Mutating a nanobody against a Ligilactobacillus helix-turn-helix protein

The target was a helix-turn-helix type 11 domain-containing protein from Ligilactobacillus, possibly a single domain of it: MKNIKLTNREAKVLSIIKSHGTPITSTELHQITKLDKRTIMEIVARLRFKGVPIVSKRFGTNSGYSIAKDENERMRCVAMLSNQATTMMKNINGLANADLNNWDKHIKVM

The starting binder was this nanobody, numbered sequentially along its chain rather than by an antibody scheme: DVQLVESGGGLVQPGGSLRLSCAASESSLRFYAIAWYRQGPGEQRELVAVITHNGITLYADSVKGRFTISRDNAKNMVYLLMSNLRPEDTAVYYCNRGDQPPWGQGTQVTVSS

Predicted starting complex, target first:
């Protein structure tokens, strides 16, 4: 078992996620920690990079963080993150393949 | 709005193997995580395997070690190789880019002696 070294902020956010008992939203984490939502997202990412199995779920109007309880939760979150990553890949491919000379000749508004 | 087409199902004896295929008619699968689901009689649809855009694979505990998901981006295909099949694997199998419509017709897998 390898040691996971956490900063004070990472440990605080992890502790709150672990102890909440149900998925906790970024709004709730902001209210408790006073960290802005972007900072919370960055901390969650660093915790995942360090091997903490934090999942996020989207429910219509909100999403929340929790510790994965089973493979199903992990698989759903990994698939979601994979699809988020491919948005940037589509941007890269679209720009790289754009026709610099003629791109504007066939534009159509749907 | 991309509908995926499943194929390769059939009747097989316990212990047997099948390879399911997942194809898209109009768009490239290479940008997407692709998942296989199954739904047995009277049951809810169950996620069984995922392959990410970059080839990371994950499996439900019930199929780990017996099923292998793979992708061939050059052929625009995703596969599910099912080995050591059991009667409880009997289901209609679906592939999808998410847990959202549209769902294909699926492909029936029946494991029976």
């Amino acid at each position: 078992m390898k040691n996971i070294k956490l900063t004070n902020r990472e440990a605080k956010v992890l502790s709150i996620i672990k102890s909440h008992g149900t998925p906790i939203t970024s709004t709730e984490l902001h209210q408790i920690t006073k960290l802005d939502k972007r900072t919370i997202m960055e901390i969650v990412a660093r915790l995942r990079f360090k091997g903490v199995p934090i999942v996020s779920k989207r429910f219509g109007t909100n999403s929340g963080y929790s510790i994965a309880k089973d493979e199903n939760e992990r698989m759903r979150c990994v698939a979601m993150l994979s699809n988020q990553a491919t948005t940037m890949m589509k941007n890269i491919n679209g720009l790289a393949n754009a026709d610099l000379n003629n791109w504007d000749k066939h534009i159509k508004v749907m | 709005d991309v509908q995926l087409v499943e194929s390769g199902g059939g009747l097989v004896q316990p212990g047997g193997s099948l390879r399911l295929s997942c194809a898209a008619s109009e768009s490239s699968l290479r940008f997407y995580a692709i998942a296989w689901y199954r739904q047995g009689p009277g049951e809810q649809r169950e996620l069984v395997a995922v392959i990410t855009h970059n080839g990371i694979t994950l499996y439900a505990d019930s199929v780990k070690g017996r099923f292998t998901i793979s992708r061939d981006n050059a052929k625009n295909m995703v596969y599910l190789l099912m080995s050591n099949l059991r009667p409880e694997d009997t289901a209609v199998y679906y592939c999808n880019r998410g847990d959202q419509p549209p769902w294909g017709q699926g492909t029936q897998v029946t494991v029976s002696s």

All the structures and outcomes here came from computer models, and none was measured at the bench.

1. We began with V50F + L58D, both in the binder's CDR2. Val50 had rested against the target's Met75, and Leu58 against its Arg74, Met75 and Val78. The predicted outcome for engagement of the target was a large loss. The model could no longer place the binder reliably. A bulky ring may have crowded Met75, or a carboxylate may have been unwelcome on this largely nonpolar patch, but the pair could not be separated.

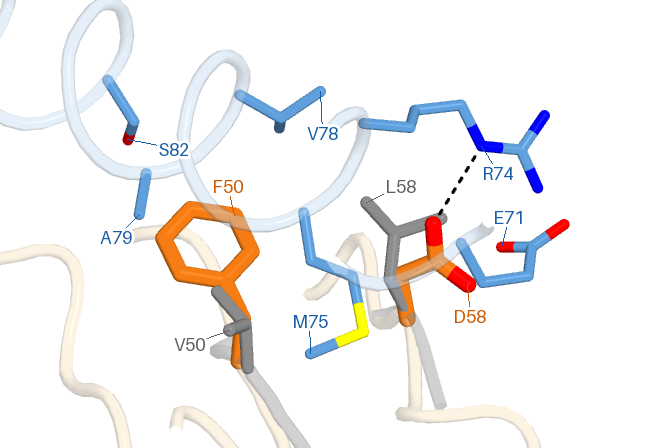
V50F + L58D near the target's Arg74, Met75 and Val78, with old side chains in gray, new ones in orange and target residues in blue. Throughout, dashed lines are the polar contacts of just the one model drawn; only those that persist from model to model count as bonds in the text.

2. Next came S28N + R30Q + Y59F. The binder's Ser28 and Arg30, in CDR1, had no lasting contact with the target, while Tyr59, in CDR2, grazed its Glu71 and Met75. Put simply, this variant was predicted to stick more tightly, and it became the parent, the design on which further mutations were made. Asn28 and Gln30 stayed clear of the target, and Phe59 grazed the same residues, so the contacts did not explain the gain.

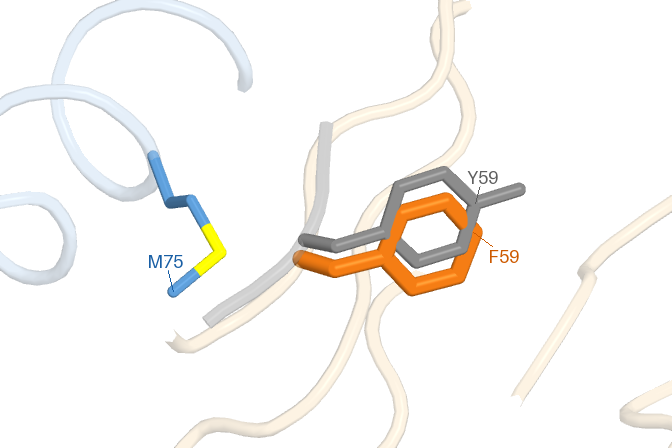
Y59F beside the target's Met75.

3. In H53D + F59R, the well-connected residue was the binder's His53, in CDR2. It had hydrogen-bonded to the target's Ser82 through both backbone and side chain, and leaned on Ser82, Thr86 and Met89; Phe59 lay at the rim. With these mutations installed, the binder was expected to be far inferior. No dependable complex emerged. Trading a ring for a short, charged aspartate was a plausible cause, though Arg59 could have contributed.

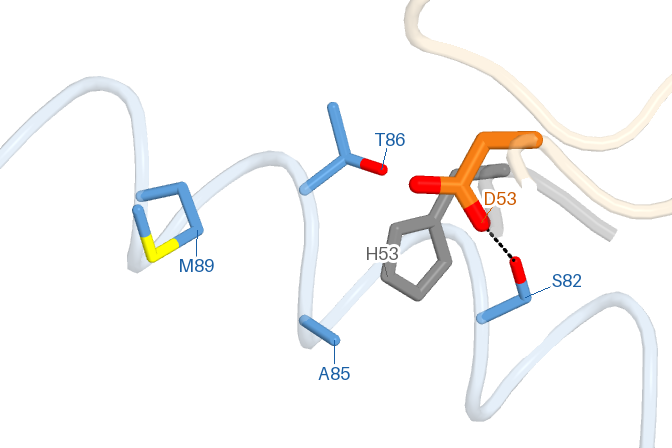
H53D with the target's Ser82, Ala85, Thr86 and Met89.

4. Y32H + H53N + F59Y changed the binder's Tyr32, in CDR1, which had hydrogen-bonded to the target's Lys90, along with His53 over Ser82 and the peripheral Phe59. The prediction marked this combination as affinity-reducing. His32 only brushed the target's Asn83, Thr86 and Lys90. Asn53 kept the bonds to Ser82 and added one to Thr86, but lost the ring's packing, and the binder's Phe31 also came away from Thr86, Met89 and Lys90. Hydrogen bonds apparently did not make up for the lost surface contact.

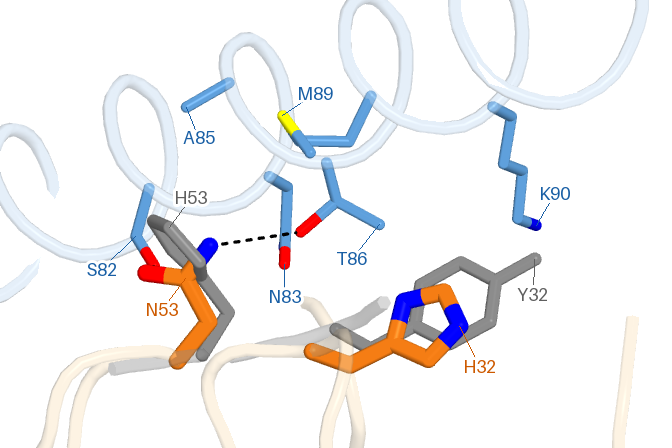
H53N + Y32H near the target's Ser82, Asn83, Thr86 and Lys90.

5. Then we had F31L + L58F + F59Q. The binder's Phe31, in CDR1, had covered the target's Thr86, Met89, Lys90 and Asn93, with a backbone hydrogen bond to Thr86. Leu58 had sat on Met75 and Val78, with Phe59 at the edge. The predicted affinity trailed the parent's. Leu31 kept only the backbone bond, Phe58 reached Arg74 as well as Met75 and Val78, and Gln59 remained marginal. The binder's His53 also let go of Thr86 and Met89. No one mutation could be blamed.

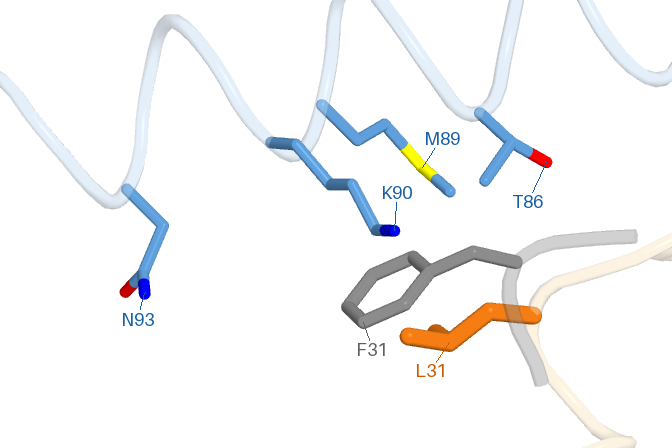
F31L with the target's Thr86, Met89, Lys90 and Asn93.

6. T52I stood alone, replacing a CDR2 threonine that had rested on the target's Ser82. The modelled outcome for engagement was essentially no change, and the parent was kept. Ile52 touched Val78 as well as Ser82. Elsewhere in the binder, Tyr32 gained packing while Phe31 and His53 lost some. The position seemed to accept a nonpolar branched residue, with no need for the hydroxyl.

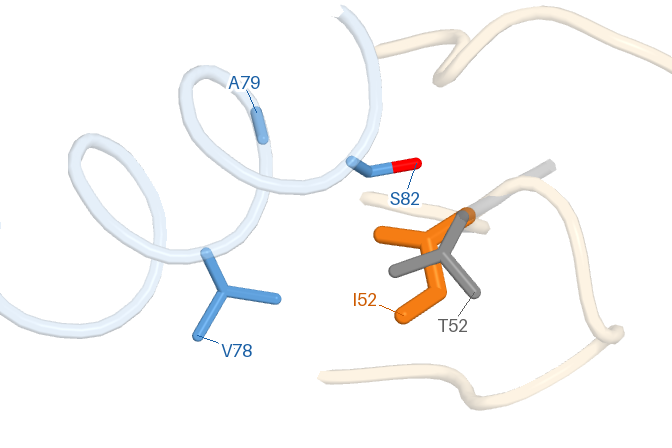
T52I beside the target's Val78, Ala79 and Ser82.

7. H53T + F59W returned to the binder's His53, with its hold on the target's Ser82, Thr86 and Met89, and to Phe59, which skimmed Glu71 and Met75. In short, the variant was predicted to stick far less tightly. The model found no convincing way to dock it. Threonine may have been too short to cover the helix as histidine had, although the bulk of Trp59 was another suspect.

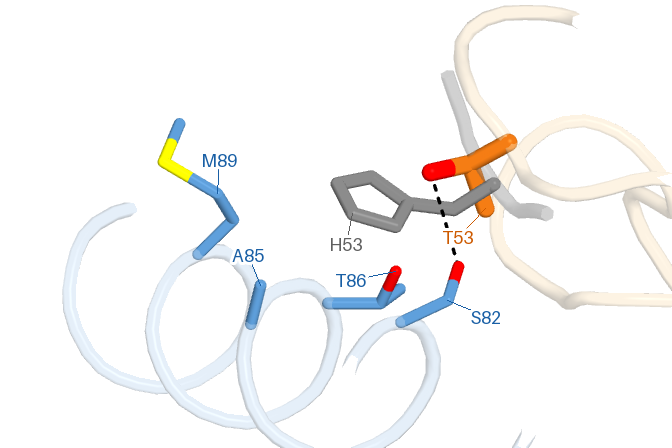
H53T near the target's Ser82, Thr86 and Met89.

8. F31Q + T52N + F59R made three binder positions more polar. Phe31 had spanned the target's Thr86 to Asn93, Thr52 had touched Ser82, and Phe59 had been at the rim. With all three installed, the model expected a much inferior binder. Its placement was too uncertain to read contacts from. Polar groups are costly to bury without partners, which might have mattered at any of these sites.

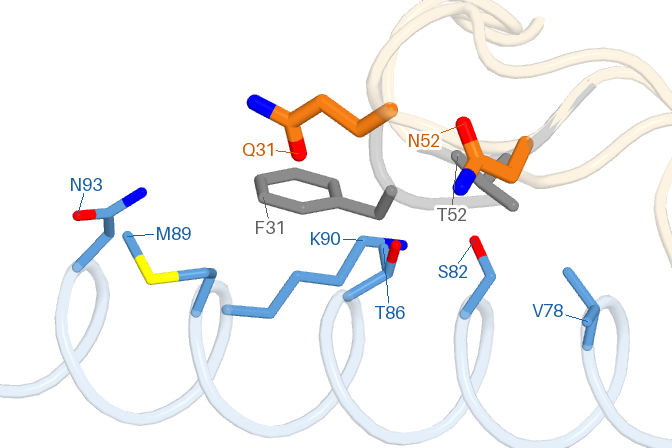
F31Q + T52N near the target's Ser82, Thr86, Met89 and Lys90.

9. Y32L replaced the binder tyrosine that hydrogen-bonded to the target's Lys90. The computed verdict was roughly affinity-neutral, and the mutation was not carried forward. Leu32 only grazed the target's Asn83, and the binder's His53 slipped off Met89. In this parent, then, the bond to Lys90 appeared dispensable.

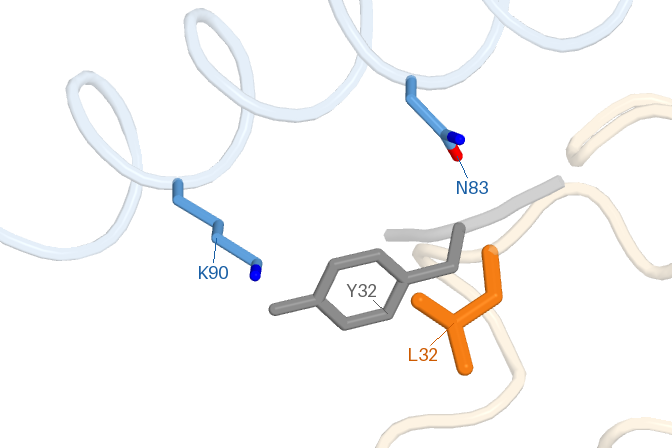
Y32L with the target's Asn83 and Lys90.

10. L58S changed only the binder leucine that lay against the target's Met75 and Val78. The predicted affinity fell far behind the parent's. No credible bound arrangement remained. Here the loss belonged to a single mutation, and the likely reason was that a small, polar serine could not cover those two hydrophobic side chains.

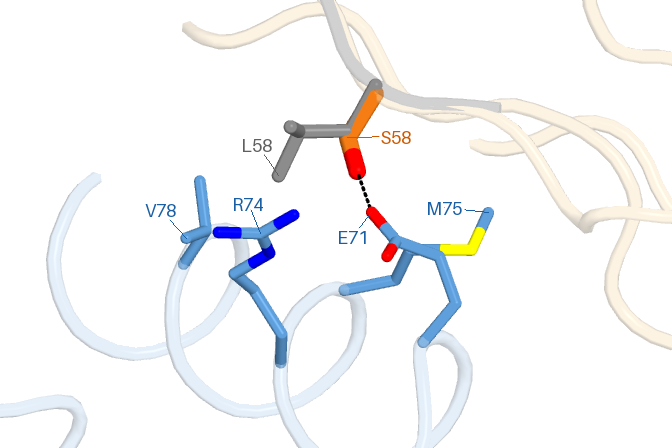
L58S near the target's Arg74, Met75 and Val78.

11. F31Y + T52N added a hydroxyl to the binder ring lying across the target's Thr86, Met89, Lys90 and Asn93, and put an amide in place of Thr52 over Ser82. The predicted result for engagement was a heavy loss. Again the binder could not be positioned with confidence. Both variants containing Asn52 had now behaved this way, whereas Ile52 was tolerated. That hinted at a need for a branched residue there, but T52N was never tried alone.

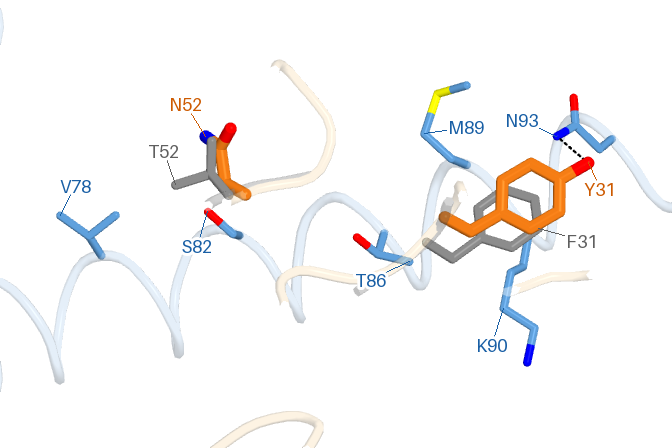
F31Y + T52N with the target's Val78, Ser82, Thr86 and Met89.

12. T57A + G98T altered a CDR2 residue and a CDR3 residue of the binder, neither in steady contact with the target. Simply put, the model had this variant sticking more tightly, and it became the new parent. Ala57 still made no contact, but Thr98 settled against the target's Ala79 and hydrogen-bonded to Asn83. The binder's framework residue Leu47 also reached the target's Arg76. A small side chain filling space left by glycine was an attractive explanation, though Ala57 may have helped indirectly.

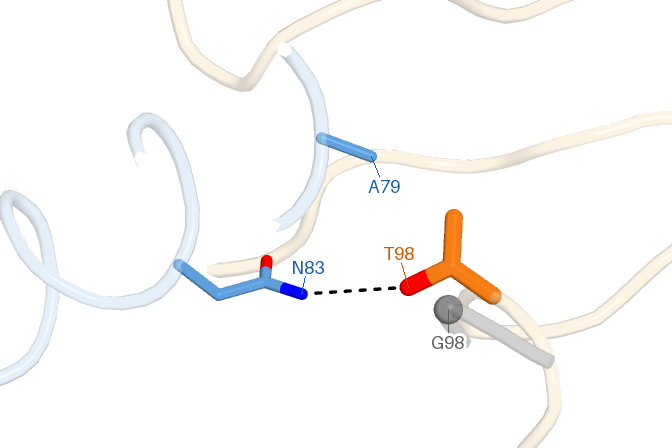
G98T beside the target's Ala79 and Asn83.

13. L58T + R97Q changed the binder's Leu58, on the target's Met75 and Val78, and Arg97, in CDR3, which only brushed Asn83. With this pair in place, the binder was predicted to be markedly inferior. Thr58 hardly reached Met75 and left Val78, Gln97 brushed Asn83 as before, and the binder's Thr98 lost Ala79. Given the serine result, poorer hydrophobic cover at position 58 was the likelier cause, although removing the arginine could also have mattered.

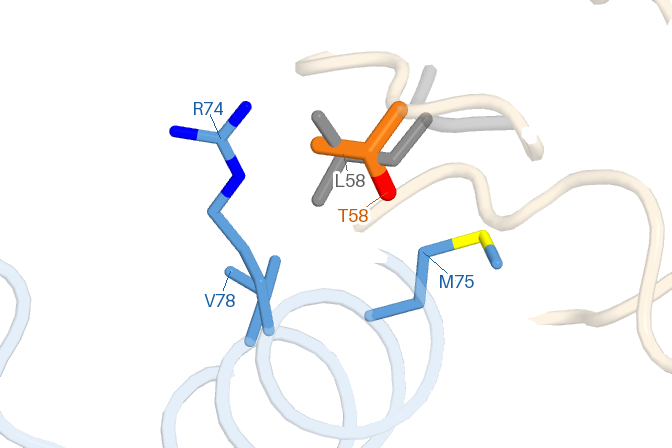
L58T with the target's Arg74, Met75 and Val78.

14. F31L now came on its own, removing the binder ring that lay over the target's Thr86, Met89, Lys90 and Asn93. It was predicted to be about affinity-neutral, and the parent stayed. Leu31 held the backbone bond to Thr86 and packed only against Lys90. The ring's broad contact thus seemed to be worth little. This also suggested that the loss in variant 5 involved L58F or F59Q, though the parent had since changed.

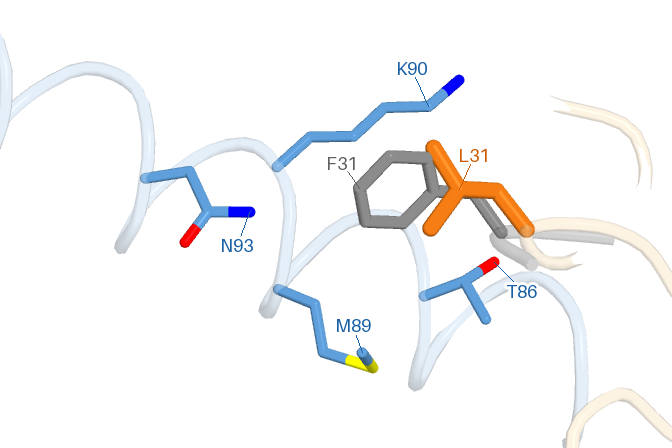
F31L near the target's Thr86, Met89, Lys90 and Asn93.

15. V50G + F59K removed the binder side chain resting on the target's Met75 and put a charge where Phe59 had skimmed Glu71 and Met75. The computed affinity trailed the parent's by a wide margin. The model could not settle on a complex. Glycine probably left a gap beside Met75 and may have loosened the strand. Lysine could not be cleared either, since every variant with a positive residue at position 59 had lost its placement.

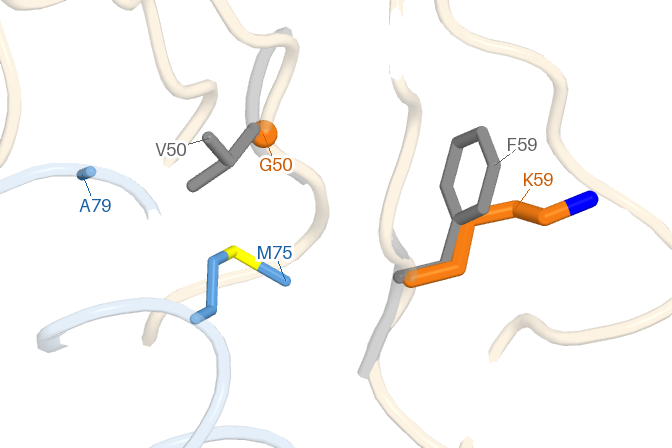
V50G + F59K near the target's Met75 and Ala79.

16. I34R replaced a binder isoleucine at the end of CDR1 that had no stable contact with the target. The predicted outcome for engagement was an improvement, making this variant the parent. Arg34 made no stable contact either, but its neighbours shifted. The binder's Asn28 formed a backbone hydrogen bond to the target's Lys90, and Tyr32 pressed against Asn83 and Thr86, while Phe31 gave up packing with Thr86, Met89 and Lys90. The effect was presumably indirect, through a reshaped CDR1. This position usually faces the nanobody's core, so an arginine there warranted some caution.

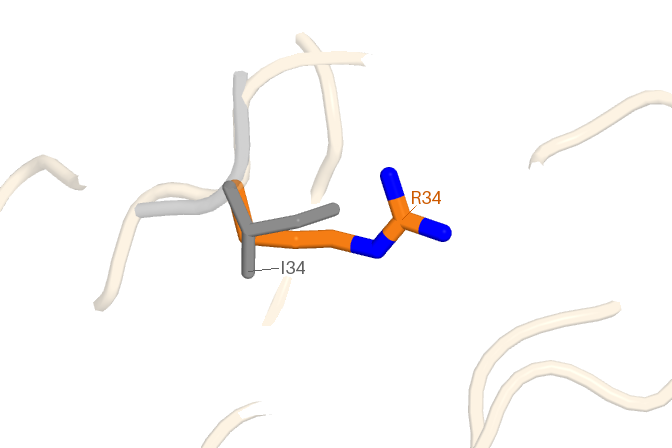
I34R, with no target residue near enough to be drawn.

17. H53F exchanged one binder ring for another. In this parent, His53 leaned on the target's Ser82 and hydrogen-bonded to it through backbone and side chain. Put simply, the variant was predicted to stick about as before, and it was not adopted. Phe53 lost the side-chain bond, kept the backbone one, and lay against Ser82 and Ala85. Set beside the aspartate, asparagine and threonine variants, all of which carried other mutations, this suggested that a ring mattered more than its polarity.

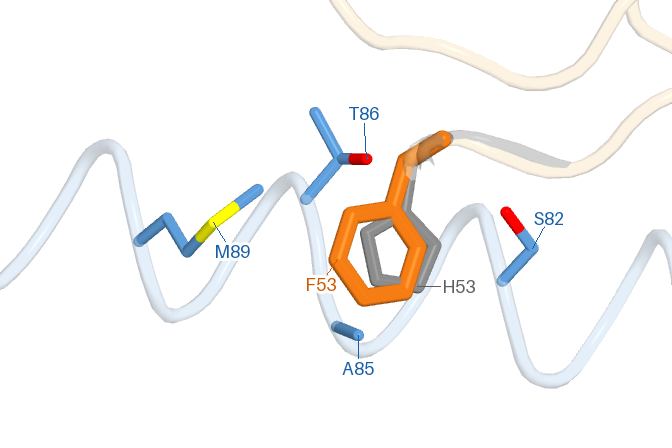
H53F with the target's Ser82, Ala85, Thr86 and Met89.

18. Y32V revisited the binder's Tyr32, which by now nestled against the target's Asn83, Thr86 and Lys90 and hydrogen-bonded to Thr87. With valine installed, the binder was expected to be inferior. Val32 only skimmed Asn83 and Thr86. The binder's Asn28 and Arg97 lost their backbone bonds to Lys90 and Asn83, and new packing by Phe31 and Thr98 did not compensate. Leucine had been tolerated earlier, so either valine was too short or the tyrosine had become more important after the loop shifted.

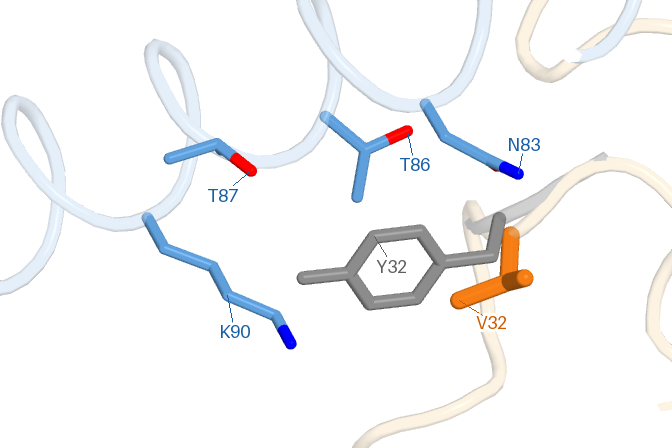
Y32V near the target's Asn83, Thr86, Thr87 and Lys90.

19. F31Y + V50L + L58W enlarged three binder residues. Phe31 had made a backbone bond to the target's Thr86, Val50 had touched Met75 and Ala79, and Leu58 had touched Met75 and Val78. The prediction labelled this set strongly affinity-reducing. Tyr31 kept its bond and reached Met89, but Leu50 made only glancing contact. Trp58 left Val78 and lay against Met75 and Glu71, hydrogen-bonding to the latter, while the binder's Leu47 lost the target's Arg76. The extra bulk may have spoiled the close fit around Met75, though no mutation was isolated.

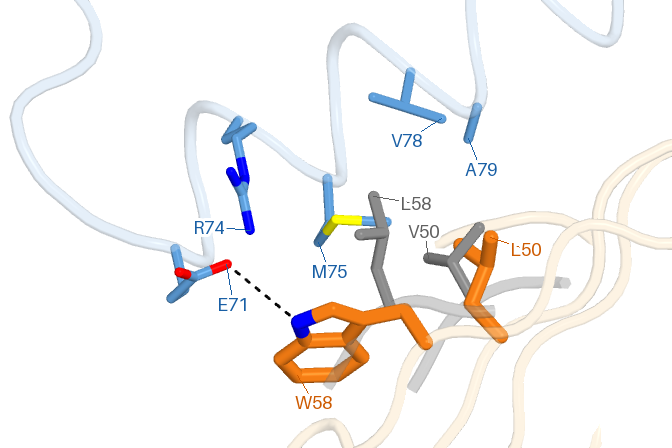
L58W + V50L with the target's Glu71, Met75, Val78 and Ala79.

The best design was therefore variant 16, carrying S28N + R30Q + I34R + T57A + Y59F + G98T: DVQLVESGGGLVQPGGSLRLSCAASESNLQFYARAWYRQGPGEQRELVAVITHNGIALFADSVKGRFTISRDNAKNMVYLLMSNLRPEDTAVYYCNRTDQPPWGQGTQVTVSS

It was predicted to bind far better than the starting nanobody, with moderate confidence in the modelled interface.

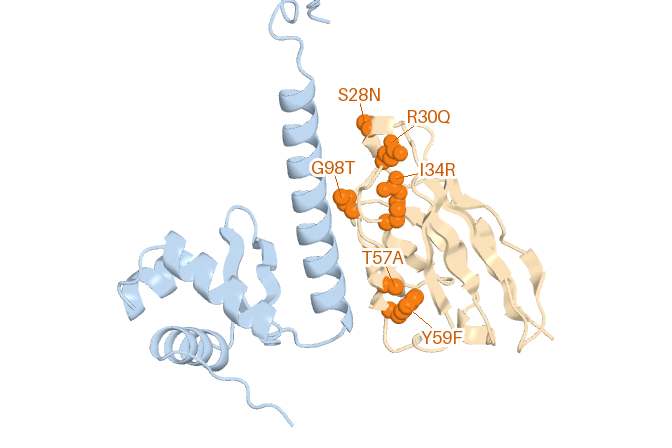
The whole final complex, with the target in pale blue, the binder in pale orange and the side chains that differ from the start as orange spheres.

So what did this target want? The predictions favored a binder lying along its helical stretch from Glu71 to Lys90. At one end, the target's Met75, Val78 and Ala79 called for snug aliphatic cover from the binder's Leu47, Val50 and Leu58. Leu58 had the clearest support, since serine alone caused a large predicted loss, and every variant that changed position 50 or 58 fared worse. On the flanks, the binder's Lys64 and Asp99 formed salt bridges with the target's Glu71 and Arg76, though neither was varied.

In the middle, the target's Ser82 suited a ring at binder position 53, histidine or phenylalanine, and a branched threonine or isoleucine at 52. The target's Asn83 made hydrogen bonds with the backbone of the binder's Ala33 and Arg97. Threonine at binder position 98 arrived with a predicted gain, although its contacts did not persist in the final model. At the far end, the target's Thr86, Thr87 and Lys90 were best served by tyrosine at binder position 32 and by backbone bonds from 28 and 31, where position 31 accepted phenylalanine or leucine.

The predictions argued against small, polar or oversized residues around the target's Met75, and against valine at binder position 32. Less firmly, they disfavored short polar residues at 53, asparagine at 52 and positive charge at 59. What they rewarded was leaving the central contacts intact while adjusting the residues around them.